# Designing a minibinder against phosphohistidine phosphatase

The target was phosphohistidine phosphatase from Lishizhenia.

Target sequence: MKLFLLRHAKTQKPGKNQDDFDRDLMEKGIKQCALLSDYFSSKNYNIPTVHCSTAQRTQHTYARIKNSLSSHQLHLHNELYLPSRTEMLKFVWEQKGGDDMMIIGHNNGISDLAMYFLDEPLMLSTGGLVVLEFPFESWAECSKATALCFDLYLPQVV

Starting binder: MPREEAEVSRDVLVRVLMMVLKHFLEKHGIKLSDEEKKQIVLKFVEYRERRGKSNKISSRLKKEFYRFLDKLLIER

The predicted pose of the binder on its target:
């Protein structure tokens, strides 16, 4: 059972009068999405479900990589917008079944969740992907240090 | 109930260590039967139980297990 944690790609810096929710990808972020798409195309991962924050930057990250993913269902969640690690952990525990899934979200909560499951230091950069493997059949069984890092990909824009 | 700091059952510990062993064997190109794998994990778990060690999973526990596997399967 694998959890794919993806931090959204690089955004423009927040403007003084711009809502954080509406910040969009900058040129570097668009290039990161192209690298992510190439990476997913090379890996043959099967990810039946994608859970994505409702923020513009996470949805646009998804939109730019979705054609490189296998057949999947997309779900948008307001509760994945800038959640704490504890809120993300509760979200994971509430998912039914044991099918592999992706979460597209935000730091620091997404990195803190990865560190909780690994019990190792890890900070995802923008567009960064970590794949966690668990020996369980349900998401409710996942707890501190029970994962291994199956894969780690940090896109490097030249 | 939050499970953030609780000990895990013996079964959960064994399942995590079986996954760790699987990755170790793949990395080193070692093939073992399912029974041999189970006996290795149980040997480590029973050793810890005899010394009163908790079933709390941590990076330290996983590193201890990797060290045990190195001695058993590599360094001999």
């Amino acid at each position: 059972m694998k959890l794919f944690l993806l931090r959204h790609a690089k955004t423009q810096k927040p403007g003084k009068n711009q809502d954080d929710f509406d910040r969009d990808l900058m040129e570097k972020g668009i290039k990161q999405c192209a690298l992510l798409s190439d990476y997913f195309s090379s890996k043959n991962y099967n990810i039946p479900t994608v859970h994505c924050s409702t923020a513009q930057r996470t949805q646009h990250t998804y939109a730019r990589i979705k054609n490189s993913l296998s057949s999947h269902q997309l779900h948008l969640h307001n509760e994945l917008y800038l959640p704490s690690r504890t809120e993300m952990l509760k979200f994971v525990w509430e998912q039914k079944g044991g099918d592999d899934m992706m979460i597209i979200g935000h730091n620091n909560g997404i990195s803190d969740l990865a560190m909780y499951f690994l019990d190792e230091p890890l900070m995802l950069s923008t567009g960064g992907l970590v794949v966690l493997e668990f020996p369980f059949e349900s998401w409710a069984e996942c707890s501190k240090a029970t994962a291994l890092c199956f894969d780690l990909y940090l896109p490097q824009v030249v | 109930m939050p499970r953030e700091e609780a000990e895990v059952s013996r079964d959960v510990l064994v399942r995590v260590l079986m996954m760790v062993l699987k990755h170790f064997l793949e990395k080193h190109g070692i093939k073992l039967s399912d029974e041999e794998k189970k006996q290795i994990v149980l040997k480590f778990v029973e050793y810890r139980e005899r010394r009163g060690k908790s079933n709390k999973i941590s990076s330290r526990l996983k590193k201890e297990f990797y060290r045990f596997l190195d001695k058993l399967l590599i360094e001999r």

All structures and outcomes here were predicted by computation, and none was confirmed by experiment.

1. The first mutant, E4R+R15P, was predicted to bind about as strongly as the starting design, which remained the template, the best design so far. Binder E4 had formed a salt bridge with target R85 and leaned on L89 and Y116, whereas R4 found no lasting partner. In the binder's first helix, P15 kept target P135 but lost F136 and E141. Binder H23 and K63 reached target F150 and E120, respectively, perhaps offsetting those losses.

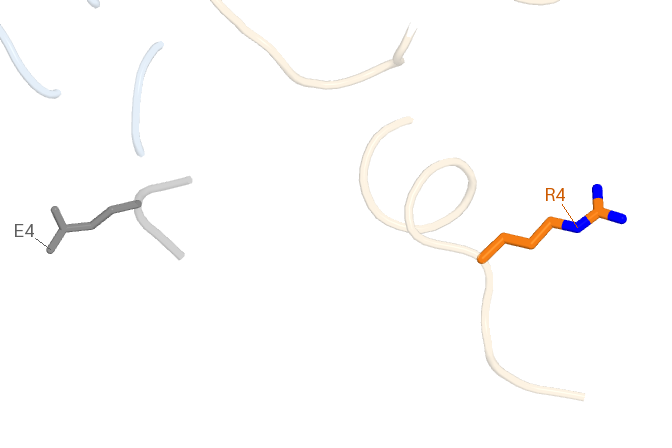
E4R, with the old binder laid onto the new pose, the old side chain gray and the new orange; target residues, blue in other close-ups, are too distant to draw. Throughout, dashed lines are the polar contacts of just the one model drawn; the text goes by what most predictions agree on, which may be fewer bonds.

2. With R15A+K63R adopted, the target was expected to be held about equally tightly, so the template stayed. Binder A15 still touched target P135 but gave up F136 and the salt bridge to E141. In the third helix, R63 paired with target E120, which the lysine had only grazed. The swaps may have cancelled out, or each may have mattered little.

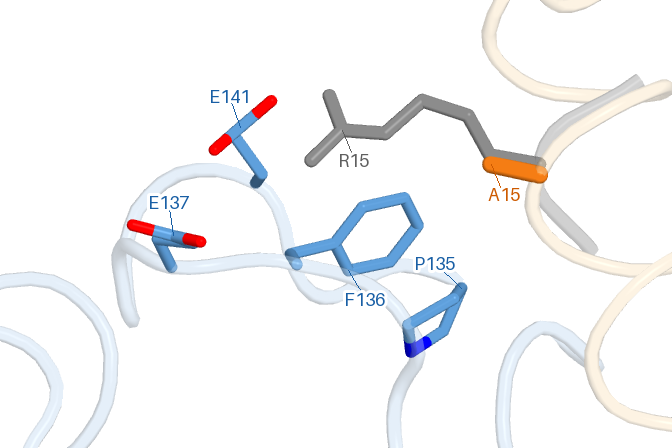
R15A beside target P135, F136, E137 and E141.

3. With H23Y in place, the modelled binder plausibly bound better, and it became the template. The tyrosine, in the first helix, kept histidine's hydrogen bond to target E133 and its contact with L148, and extended to F150. Its larger ring probably covered more of this hydrophobic strand surface while still offering a polar group to the glutamate. Binder K63 also gained a salt bridge to target E120.

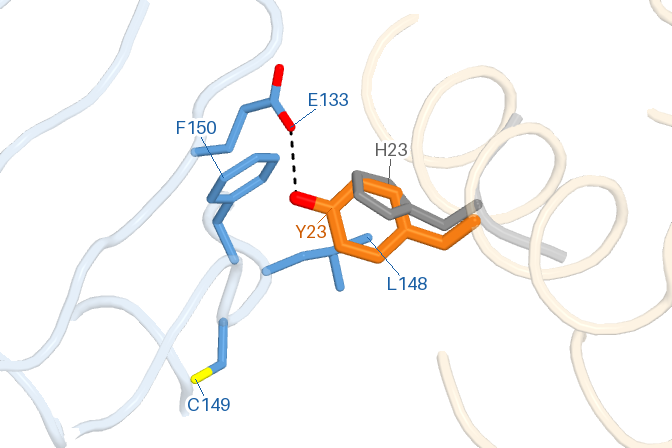
H23Y beside target E133, L148, C149 and F150.

4. Following V16Q+Y23F, predicted binding was far worse than the template's. Binder F23 kept the ring contacts but, lacking a hydroxyl, lost the hydrogen bond to target E133. Binder Q16 added contact with target P135 and a hydrogen bond to the T146 backbone, while binder M19 and S59 each lost part of their hold. Either the missing hydroxyl or the longer, polar glutamine could have been responsible.

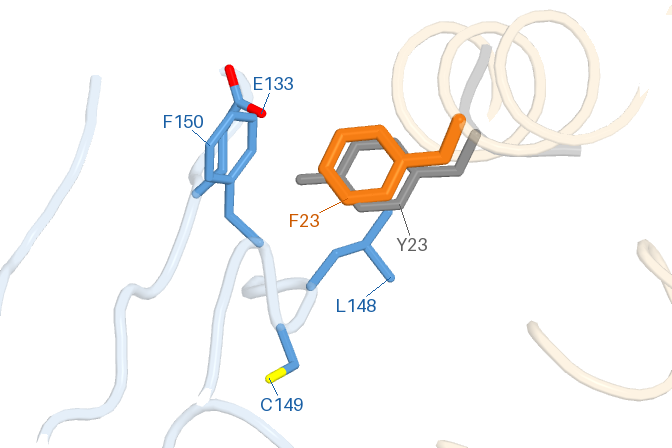
Y23F beside target E133, L148, C149 and F150.

5. The R51E mutant was computed to bind about as strongly as the template and was not kept. Neither side chain at this position in the binder's second helix engaged the target steadily, which probably explains why reversing the charge mattered so little.

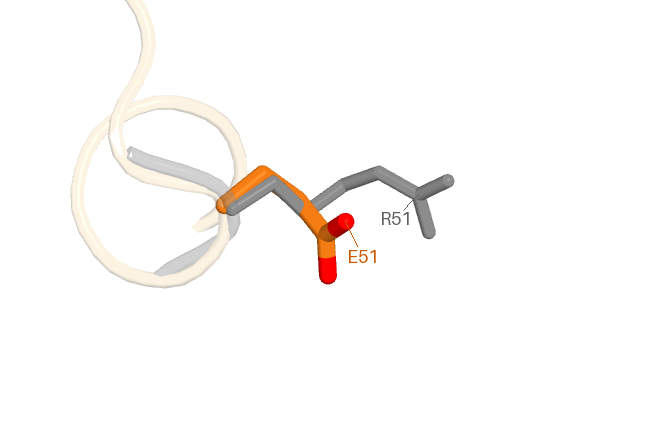
R51E, with no target residue near enough to draw.

6. Adopting E5W+R15I was predicted to loosen the hold on the target greatly. In the binder's N-terminal loop, W5 lay against target K144 but could not replace the glutamate's salt bridge. Binder I15 retained target P135, without the hydrogen bond to its backbone, and lost F136 and E141. Binder K63 also parted from target E120. The loss of charge pairs was a likely cause, though neither swap was isolated.

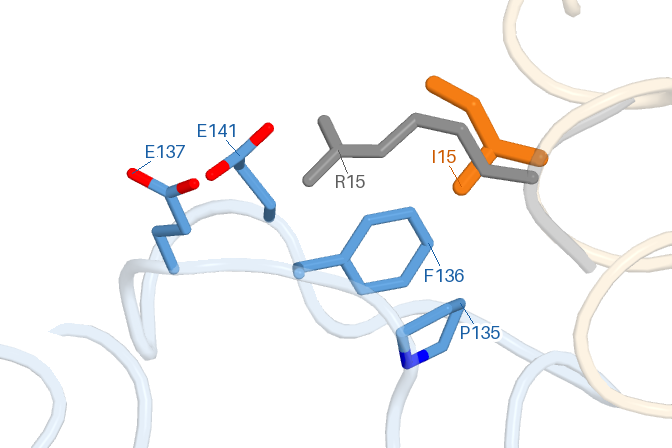
R15I beside target P135, F136, E137 and E141.

7. With V12G+F44Y, the binder plausibly bound better in the prediction, and both swaps joined H23Y in the template. The local contacts did not explain the gain: binder G12 only brushed target F136, where valine had rested, and position 44 had no steady target contact before or after. Elsewhere, binder E4 gained hydrogen bonds to target T86 and Y116, and binder I57 reached target T146, although binder R15 lost target E141. The binder may have settled differently, but neither swap alone can be credited.

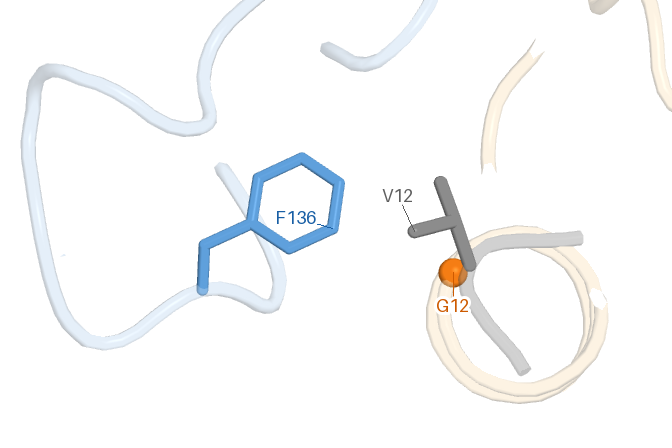
V12G beside target F136.

8. After K62F, the target was expected to be bound far worse. From the binder's third helix, K62 had donated hydrogen bonds to the backbone of target L118, A145 and A147. A lysine's ammonium group suits such a cluster of carbonyls, and a phenyl ring presumably could not stand in for it. The mutant's placement was too uncertain to assign new contacts.

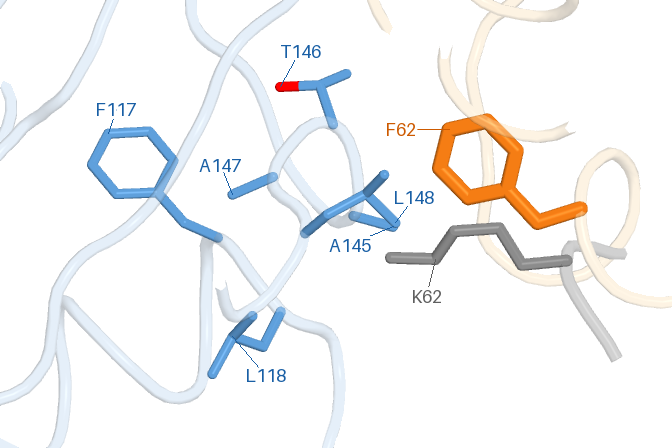
K62F among target F117, L118 and A145 to L148.

9. The E4W+Y23L mutant was predicted to bind far more weakly than the template. Binder W4 met target W93 and Y116 but surrendered the salt bridge to R85 and the hydrogen bond to T86. Binder L23 retained only target L148, losing E133 and F150. Both swaps removed polar interactions, and both may have contributed.

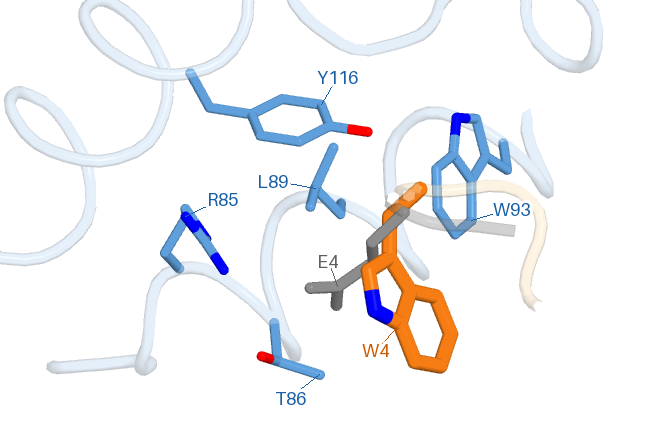
E4W beside target R85, T86, L89, W93 and Y116.

10. With E4W+Y23W adopted, the modelled hold was also far weaker. Binder W4 again lacked the polar links to target R85 and T86. Binder W23 spread over target E133, L148, C149 and F150 but made no hydrogen bond to E133, and binder E5 and K22 lost their salt bridges. Broader aromatic contact apparently could not make up for these losses.

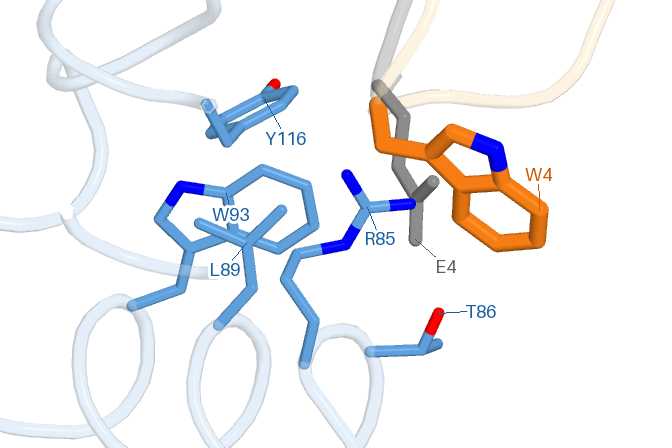
E4W with target R85, T86, L89, W93 and Y116.

11. With E4M alone, the computed binder plausibly bound worse. Binder M4 touched target W93 and kept its main-chain hydrogen bond to Y116, but lost R85 and T86. Its neighbour R3 also let go of target W93 and A140. This single swap suggested that, in this template, the carboxylate helped position the N-terminal loop.

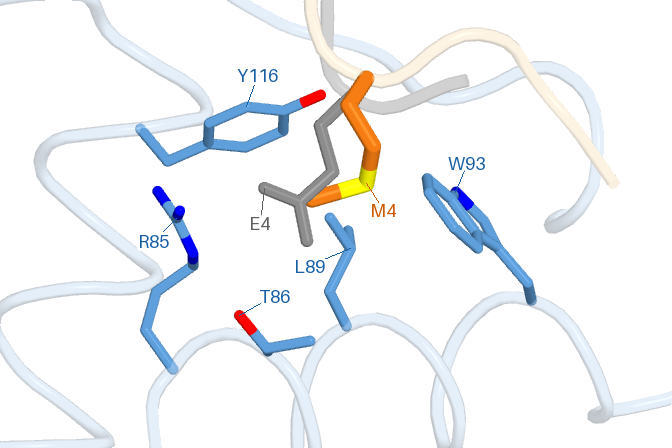
E4M beside target R85, T86, L89, W93 and Y116.

12. Following R3K+S58L, predicted binding fell far below the template's. Binder R3 had lain against target W93 and hydrogen-bonded to the A140 backbone. Lysine did neither, perhaps because it lacks the flat guanidinium group. In the loop before the third helix, L58 reached target A145 and T146, but binder I57 lost those same partners, suggesting that the leucine displaced it.

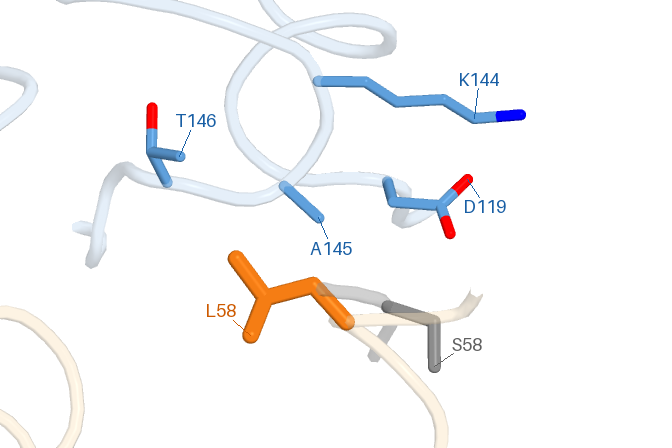
S58L beside target D119, K144, A145 and T146.

13. The R15V+K22R mutant was computed to bind more weakly. Little changed locally: binder V15 still met target P135 and F136, and binder R22 preserved the salt bridge to target E133. Farther away, binder R3 lost target W93 and A140. That may account for the decline, but the contacts did not show how either swap caused it.

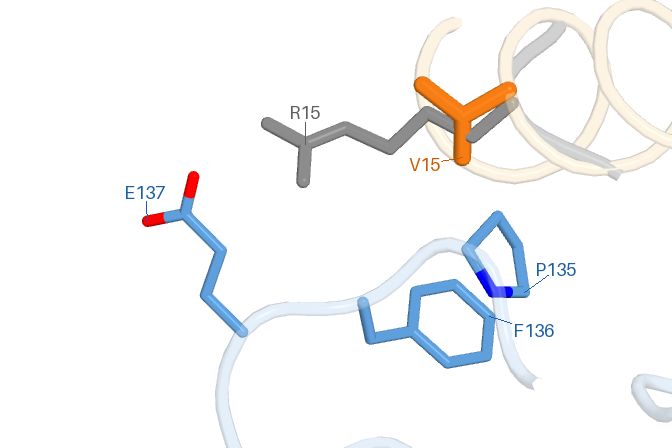
R15V beside target P135, F136 and E137.

14. Adopting R15L+M19R was expected to leave the target much more loosely held. Binder M19 had nestled among target E133, F134, P135, A147 and L148, whereas arginine kept only E133 and L148, without forming a salt bridge. Binder L15 lost target F136, and binder K22 and Y23 also shed contacts. A charge probably suited the largely nonpolar methionine site poorly, though its effect was not isolated.

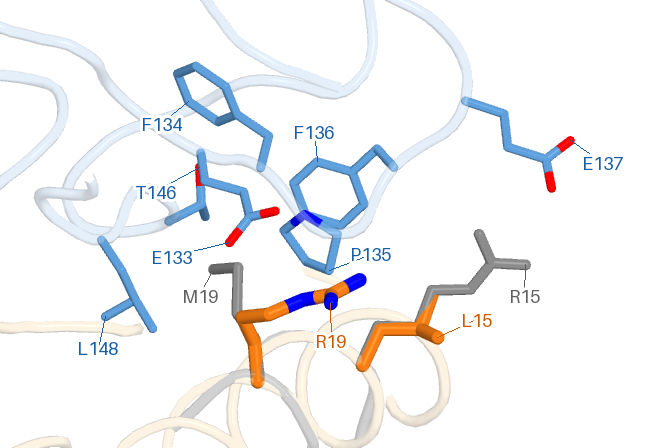
M19R and R15L beside target E133 to E137, T146 and L148.

15. With G12L in place, the modelled binder plausibly bound far worse. Leucine restored contact with target F136, and binder R15 regained target E141, but binder E4 lost its bond to target T86 and binder I57 left target T146. This largely reversed the contact changes seen with V12G+F44Y, suggesting that bulk here on the first helix hindered the seating of both loops.

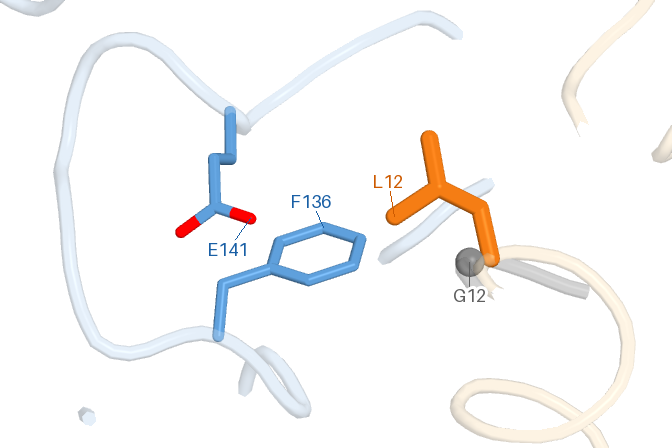
G12L beside target F136 and E141.

16. After E5L, the target was predicted to be bound worse than by the template. The salt bridge to target K144 disappeared, and leucine found no stable replacement. Binder E4 and Y23 also lost some contacts. The charge pair probably helped tether the N-terminal loop.

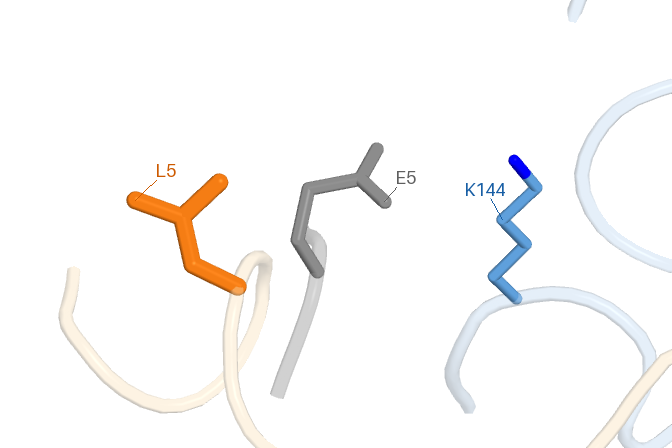
E5L beside target K144.

17. The V8E mutant was predicted to bind more weakly. In the binder's N-terminal loop, V8 had only skimmed target S143 and T146, and glutamate made no persistent contact. Binder R3 lost its bond to target A140, and binder E4 its links to target R85 and T86, so the added charge may have acted indirectly by shifting the loop.

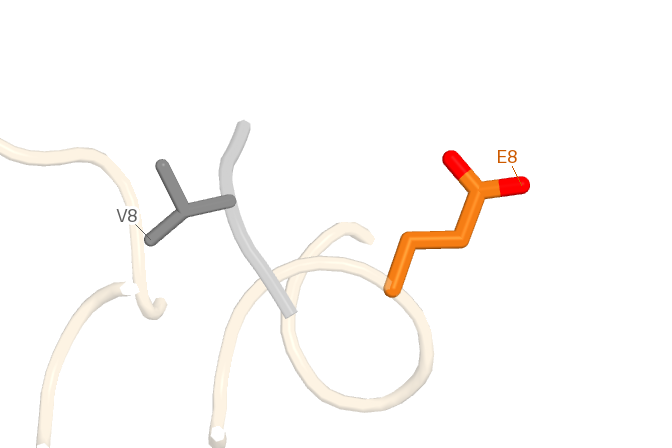
V8E, with the old binder laid onto the new pose and no target residue near enough to draw.

The best design was mutant 7, carrying V12G+H23Y+F44Y. It was predicted to bind far better than the starting design, with a confidently modelled interface.

Final binder: MPREEAEVSRDGLVRVLMMVLKYFLEKHGIKLSDEEKKQIVLKYVEYRERRGKSNKISSRLKKEFYRFLDKLLIER

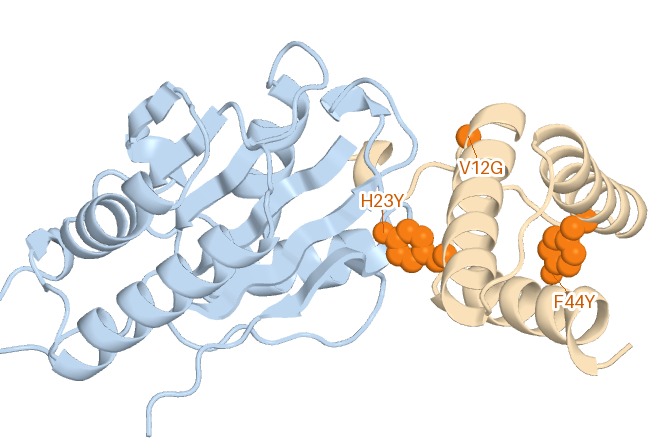
The final complex, with the target pale blue, the binder pale orange and the side chains changed by V12G+H23Y+F44Y as orange spheres.

Overall, the predictions favored a nonpolar helix face supported by specific polar anchors. Binder V16, M19 and V20 covered the target surface around P135, T146 and L148. Tyrosine suited binder position 23, reaching target F150 while hydrogen-bonding to E133, which also paired with binder K22. In the N-terminal loop, the favored residues were arginine at 3, against target W93, and glutamates at 4 and 5, facing target R85 and K144. From the third helix, K62 donated hydrogen bonds to the target backbone, while binder S59 and K63 engaged target D119 and E120. Glycine was favored at binder position 12, and no mutant replacing R15 improved on its template.

The predictions argued against leucine at binder position 12, phenylalanine at 62, glutamate at 8, and hydrophobic replacements for the glutamates at 4 and 5. Less directly, through paired swaps, they also discouraged a charge at 19, lysine at 3, bulk at 58, and losing the hydrogen bond at 23.